# Edits to a minibinder against a CENP-V/GFA domain-containing protein

The target was a CENP-V/GFA domain-containing protein from Pseudomonadota.

Target sequence: MTTGRCLCGKTTWRFEGEPTWQCYCHCDDCRRNCAAPVVGWLGVPLRSFQWTGTTPRIFNSSPGVRRHFCGECGSPIGFEADHYAGGMHLYAGSRDAPETFAPQFHVNWPERLPSLTLFDDLPKYQRTLLYAPEDLSSYRG

Starting binder: GLSLFNKLVIKMIENFLEAYEDDKGVKEIKELYERLLKATDDEDAEAIIEEIEEKIREFVEYKREEEELEELLN

Co-folded model of the target and the binder:
Amino acid sequence: MTTGRCLCGKTTWRFEGEPTWQCYCHCDDCRRNCAAPVVGWLGVPLRSFQWTGTTPRIFNSSPGVRRHFCGECGSPIGFEADHYAGGMHLYAGSRDAPETFAPQFHVNWPERLPSLTLFDDLPKYQRTLLYAPEDLSSYRG
Amino acid sequence: GLSLFNKLVIKMIENFLEAYEDDKGVKEIKELYERLLKATDDEDAEAIIEEIEEKIREFVEYKREEEELEELLN
């Protein structure tokens, strides 16, 4: 069982079993949403996921997209999309045991910052793992 | 065998179909998914995944339009 929280600890979550996937995303939206040069993601089946503290607030950044954040401290926590129904996508940085993050690949690699130097041999994909709605046209394949 | 990437996409398509398991509008997506499970190489799998992606976009847009119409009528 994996758990996580926002900065202030009011919004918490858990999921059972293993994540479907773990990755780094280099896209501009992630960079802006998290104020970070790159972000880690955990993709989990929604059936295995629960909010266990205060329910986060939702920002609908485009049609069918729900970005979850803590209403008290503003921490970005998760992402859902109608095109990705049945999945919850969590920022890996909200995980309670952050050292256990085990990314398997990078997505949106062309959008990466030149100031980052990464020495892993993970696959680097030009686009997101999943099909994306048109509203995510800022990324380049 | 299929690549890690395509295996994970298949699992995410399974999540989508589970979320809509009682909706008849996903019938064509389910049929494509059954063909996808039989694919033995990445090129064939990716072609079927592209078809599924297009049908998911159409289904999601149809559901959004349906919800908007129902709100106007109520």

All structures and outcomes were computed, and none was measured experimentally.

## Valine at position 5

The first variant had valine in place of binder Phe5, which touched target Tyr125 and Leu129. It ranked level with the starting design, which remained the baseline, the best design so far. Valine kept both contacts, suggesting that a ring was unnecessary.

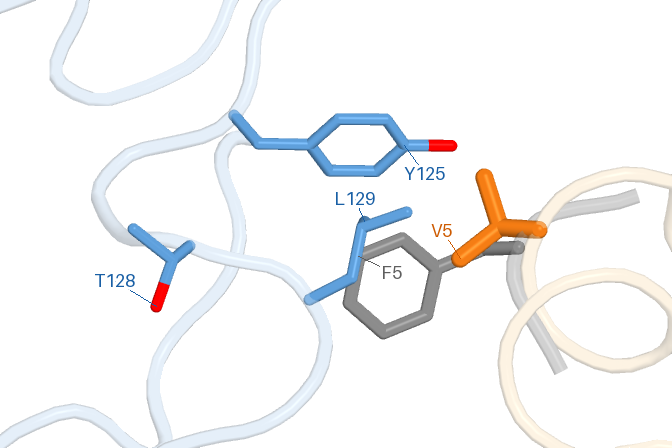
Valine (orange) in place of Phe5 (gray), with target Tyr125, Thr128 and Leu129 (blue). Dashes in these pictures mark polar contacts in a single prediction; the discussion ignores those that don't recur across predictions.

## Lysine at 8, isoleucine at 64

Lysine in place of Leu8 accompanied isoleucine in place of Arg64. Leu8 had touched target Thr20, Trp21, Phe105 and Leu129, while Arg64 met target Pro63 and formed a salt bridge with Asp82. The variant ranked far worse and had no reliable pose. Burying a charge or losing the bridge could have been responsible.

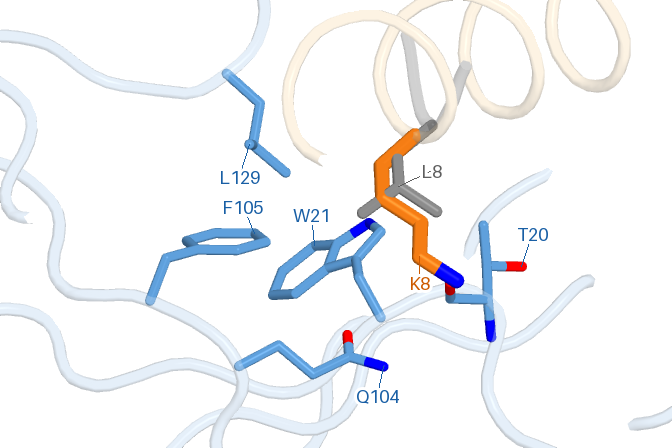
Lysine in place of Leu8, with target Trp21, Phe105 and Leu129.

## Proline at 4

Proline in place of Leu4 changed a first-helix residue without steady target contacts. The variant scored below the baseline. Proline gained no contact and may have disturbed the helix.

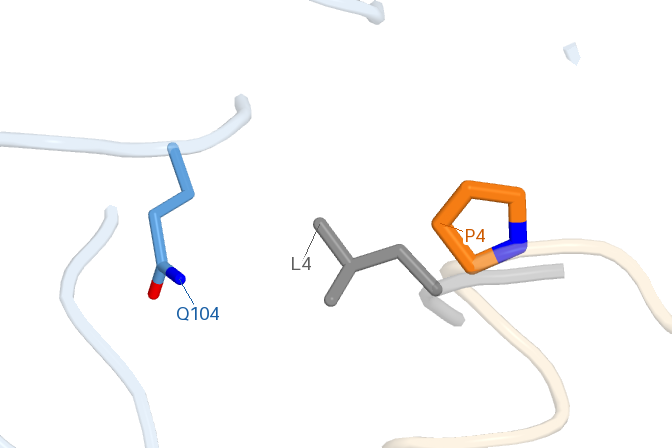
Proline in place of Leu4, with target Gln104.

## Tyrosine at 5 and 60

Tyrosines stood in place of Phe5, beside target Tyr125 and Leu129, and of Val60, beside target Asp82 and His83. Predicted affinity was far lower, and the binder's placement became uncertain. Crowding at position 60 was plausible, although neither edit was isolated.

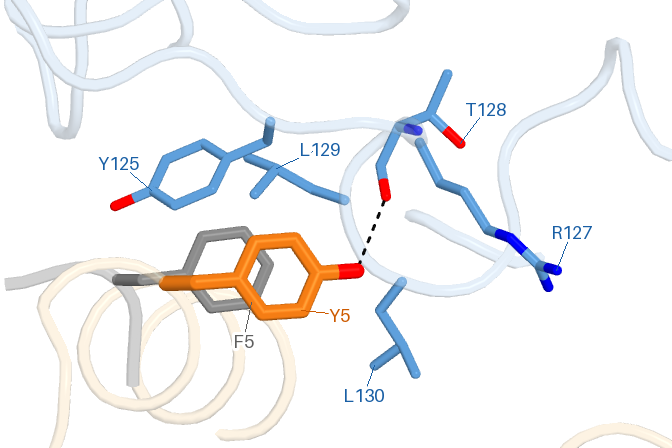
Tyrosine in place of Phe5, with target Tyr125 and Leu129.

## Valine at 12

Valine in place of Met12 shortened a side chain that reached target Trp21, Leu129 and Leu130. The edit was predicted to be tolerated, without gain. Valine touched target Tyr84 and Leu130, apparently retaining enough nonpolar contact.

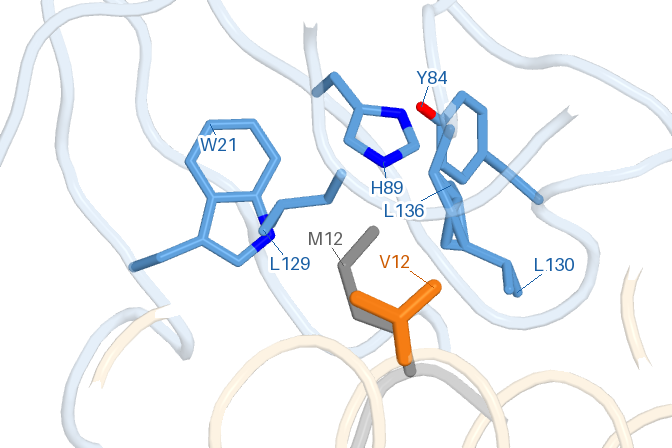
Valine in place of Met12, with target Trp21, Tyr84 and Leu130.

## Phenylalanine at 56, lysine at 57

In the third helix, phenylalanine in place of Ile56 came with lysine in place of Arg57. Ile56 had rested against target His83 and Tyr131, whereas Arg57 only grazed that histidine. The pair scored far below the baseline. No dependable complex emerged, perhaps because the ring was too bulky.

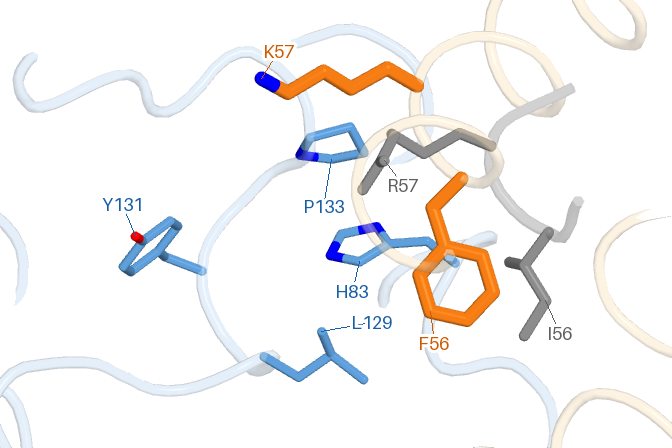
Phenylalanine and lysine in place of Ile56 and Arg57, with target His83 and Tyr131.

## Alanine at 12, valine at 56

Alanine in place of Met12 and valine in place of Ile56 trimmed residues facing the target around Trp21 and His83, respectively. This variant ranked worse. Alanine touched target Trp21 and Tyr84 but neither leucine, and valine kept only target His83, so thinner packing was a likely cause.

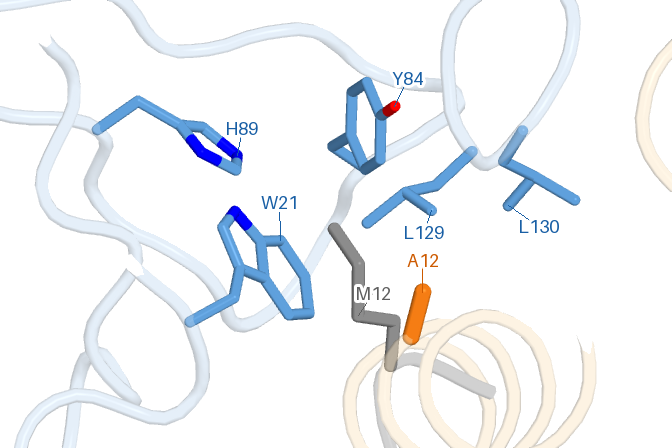
Alanine in place of Met12, with target Trp21, Tyr84 and Leu130.

## Phenylalanine at 8

Phenylalanine in place of Leu8 enlarged the residue lying against target Thr20, Trp21, Phe105 and Leu129. Predicted affinity was essentially unchanged. The ring exchanged target Thr20 for Gln104 and kept the hydrophobic partners, which probably explained the tolerance.

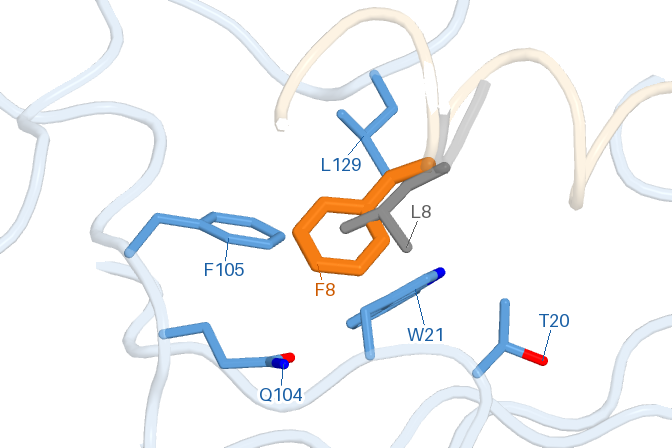
Phenylalanine in place of Leu8, with target Trp21, Gln104 and Phe105.

## Tryptophan at 12

Tryptophan was tried in place of Met12, the neighbor of target Trp21, Leu129 and Leu130. It was predicted to be damaging. The indole met target Thr20, Trp21, Gly43, Gly87 and His89 but left both leucines, and its new contacts apparently did not compensate.

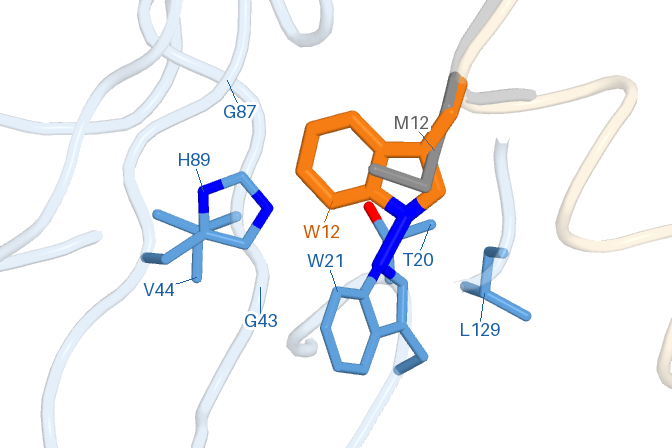
Tryptophan in place of Met12, with target Trp21, Gly43 and His89.

## Serine at 60

Serine in place of Val60 altered the contact with target Asp82 and His83. The variant ranked far worse. Small, polar serine scarcely reached either residue, suggesting that valine's nonpolar bulk helped seat the third helix.

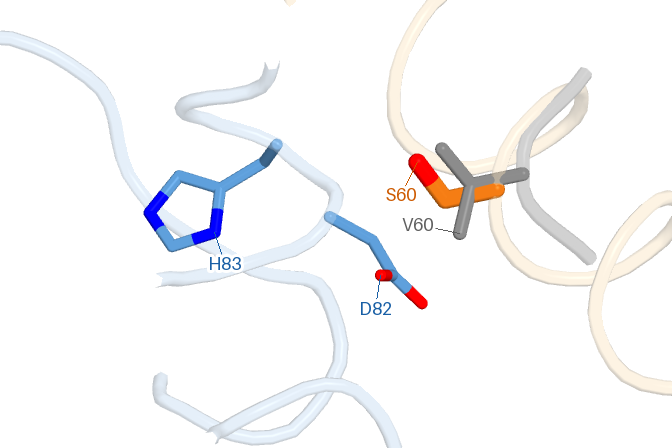
Serine in place of Val60, with target Asp82 and His83.

## Glutamate at 64

Glutamate in place of Arg64 reversed the charge of the residue that touched target Pro63 and paired with Asp82. Predicted affinity was much lower. The new carboxylate lay near target Asp82, so repulsion had probably replaced attraction.

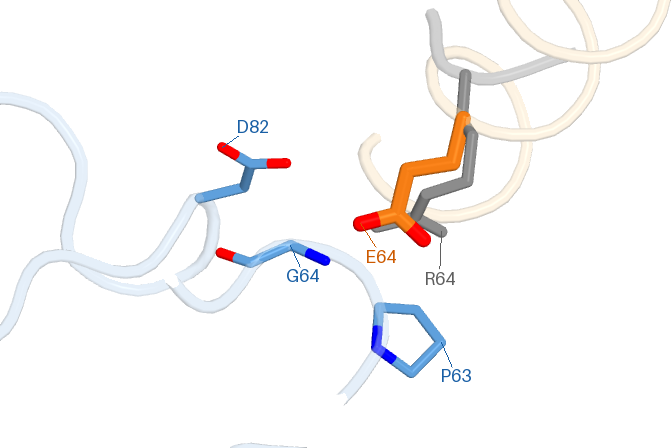
Glutamate in place of Arg64, with target Pro63 and Asp82.

## Isoleucine at 4, methionine at 60

Isoleucine in place of Leu4, which lacked a steady partner, was combined with methionine in place of Val60, which met target Asp82 and His83. The variant scored far below the baseline, with no well-defined binding mode. Methionine may have been too long, though it was not tested alone.

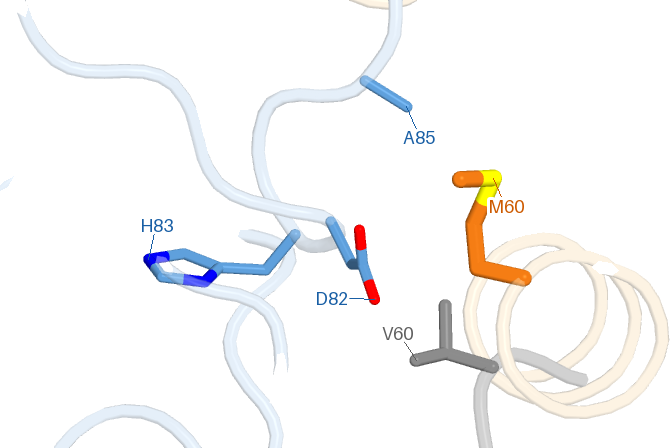
Methionine in place of Val60, with target Asp82, His83 and Ala85.

## Asparagine at 60, valine at 64

Asparagine in place of Val60 and valine in place of Arg64 changed both partners of target Asp82. Together they were predicted to be severely damaging. The binder could not be placed reliably, possibly because a nonpolar contact and a positive charge disappeared at once.

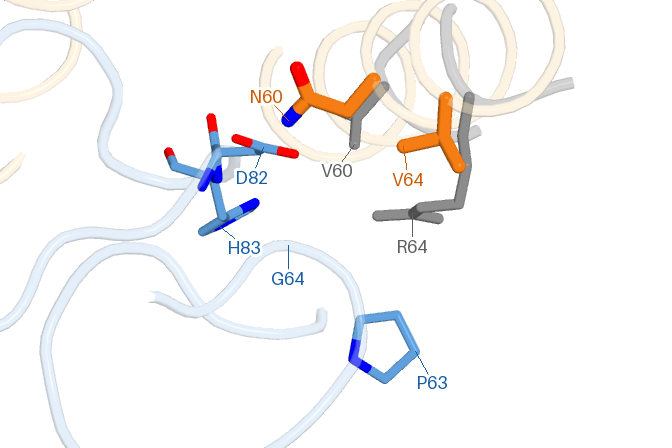
Asparagine and valine in place of Val60 and Arg64, with target Pro63, Asp82 and His83.

## Alanine at 8

Alanine in place of Leu8 left a methyl group where leucine had met target Thr20, Trp21, Phe105 and Leu129. The variant ranked better and became the baseline. Alanine kept target Trp21 and Phe105, while binder Leu4, Phe5 and Ile13 gained target Gln104, Phe105 and Leu130, respectively. Although phenylalanine had been tolerated here, a small residue may have let the helix settle more favorably.

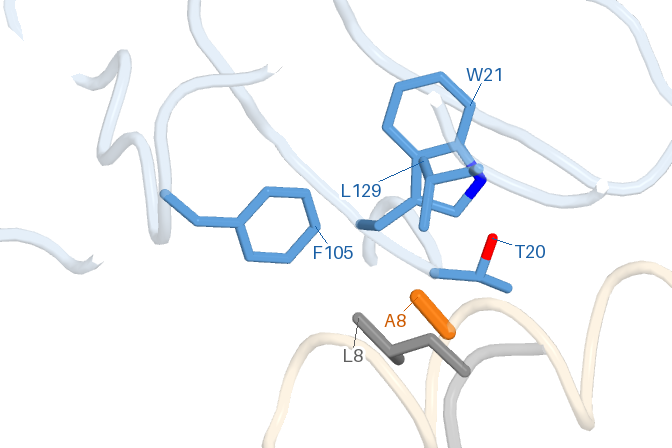
Alanine in place of Leu8, with target Trp21 and Phe105.

## Leucine at 15, tyrosine at 18

Leucine in place of Asn15, which touched target Pro45 and Gly86, accompanied tyrosine in place of Glu18, the salt-bridge partner of target Arg47. The pair ranked level with the new baseline and was not retained. Leucine kept both contacts and tyrosine lay against the arginine, perhaps offsetting the lost bridge.

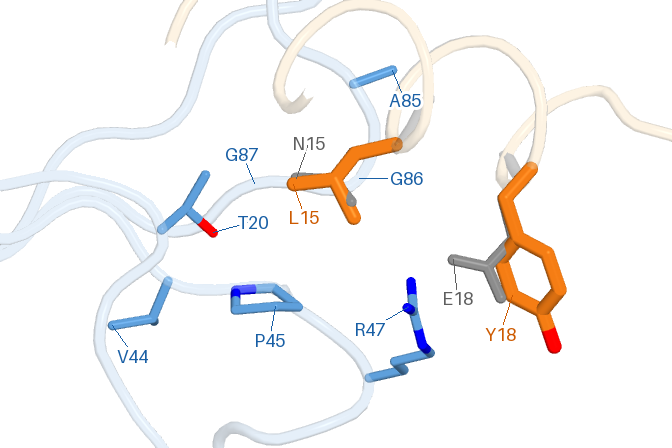
Leucine and tyrosine in place of Asn15 and Glu18, with target Pro45, Arg47 and Gly86.

## Threonine at 9, valine at 19

Threonine in place of Val9, beside target Leu129, came with valine in place of Ala19, beside target Ala85. The combination was predicted to be advantageous, and both edits entered the baseline. Threonine touched target Leu130, while valine stayed on target Ala85. These contacts did not clearly explain the gain or assign it to either edit.

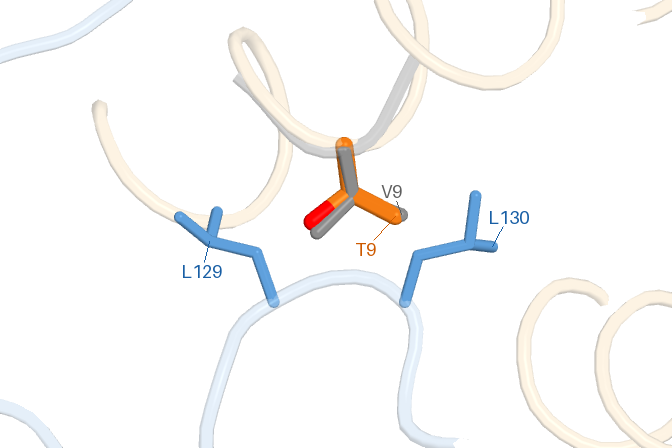
Threonine in place of Val9, with target Leu129 and Leu130.

## Arginine at 56, proline at 71

Arginine in place of Ile56, which now touched target His83 and Leu130, was paired with proline in place of Glu71, which had no steady target contact. Predicted affinity was lower. Arginine hydrogen-bonded to target His83, but binder positions 9, 12, 13 and 56 all lost target Leu130. That loss, or helix disruption by proline, may have outweighed the new bonds.

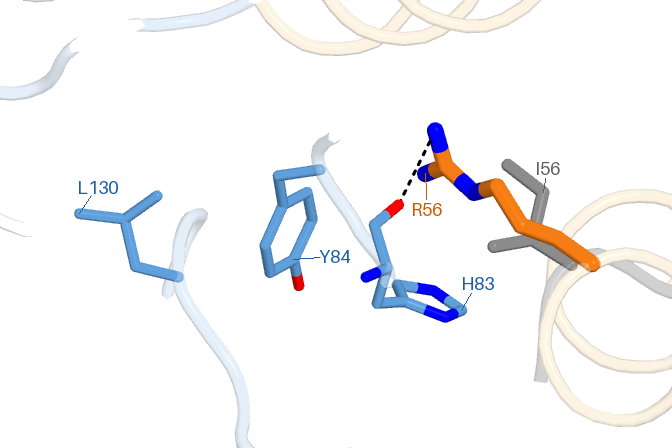
Arginine in place of Ile56, with target His83, Tyr84 and Leu130.

## Proline at 5, asparagine at 20

Proline in place of Phe5 accompanied asparagine in place of Tyr20. Phe5 had contacted target Phe105, Tyr125, Thr128 and Leu129, while Tyr20 only brushed target Ala85. The variant ranked worse. Proline kept only target Phe105 and Tyr125, and asparagine remained peripheral, making lost packing or helix distortion plausible causes.

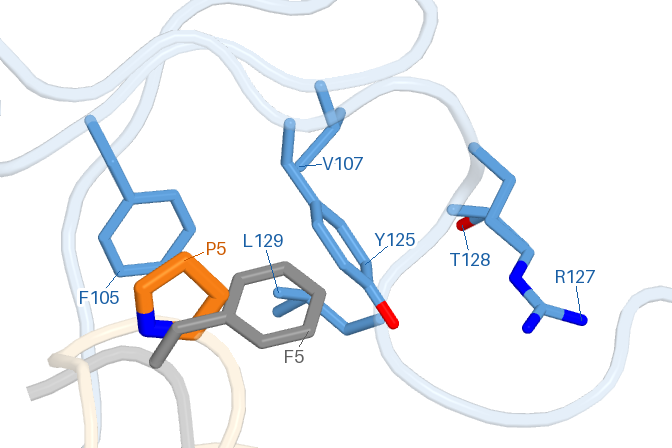
Proline in place of Phe5, with target Phe105, Tyr125 and Leu129.

## Final design and target preferences

The best design carried alanine in place of Leu8, threonine in place of Val9 and valine in place of Ala19, and ranked far better than the start.

Final binder: GLSLFNKATIKMIENFLEVYEDDKGVKEIKELYERLLKATDDEDAEAIIEEIEEKIREFVEYKREEEELEELLN

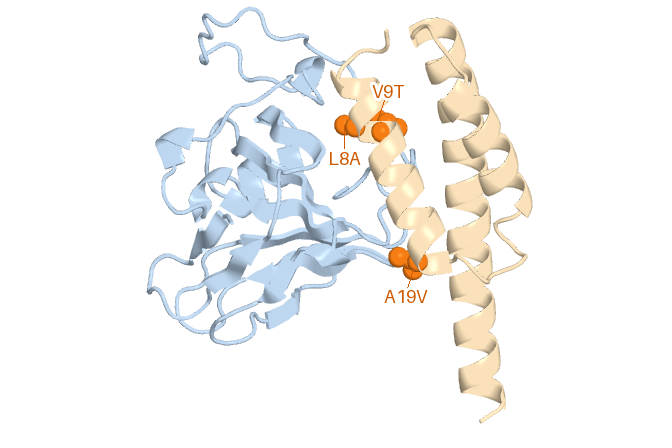
The final complex, with the target pale blue, the binder pale orange and the edited side chains as orange spheres.

The predictions favored a largely nonpolar first-helix face against target Trp21, Phe105, Leu129 and Leu130. Alanine was preferred at binder position 8, and Thr9 and Val19 were favored as a pair. In the starting design, position 5 accepted phenylalanine or valine, and position 12 accepted methionine or valine but disfavored tryptophan. Binder Phe16, with its backbone hydrogen bond to target Ala85, and binder Glu53, finally paired with target Arg127, were never edited.

On the third helix, the predictions favored branched nonpolar Ile56 and Val60 against target His83. Arginine was strongly preferred to glutamate at position 64, although its salt bridge to target Asp82 was absent from the final model. The clearest choices to avoid were serine at 60, glutamate at 64, tryptophan at 12 and proline at 4. Paired edits also argued, less directly, against a charge at 8 and larger residues at 56 or 60.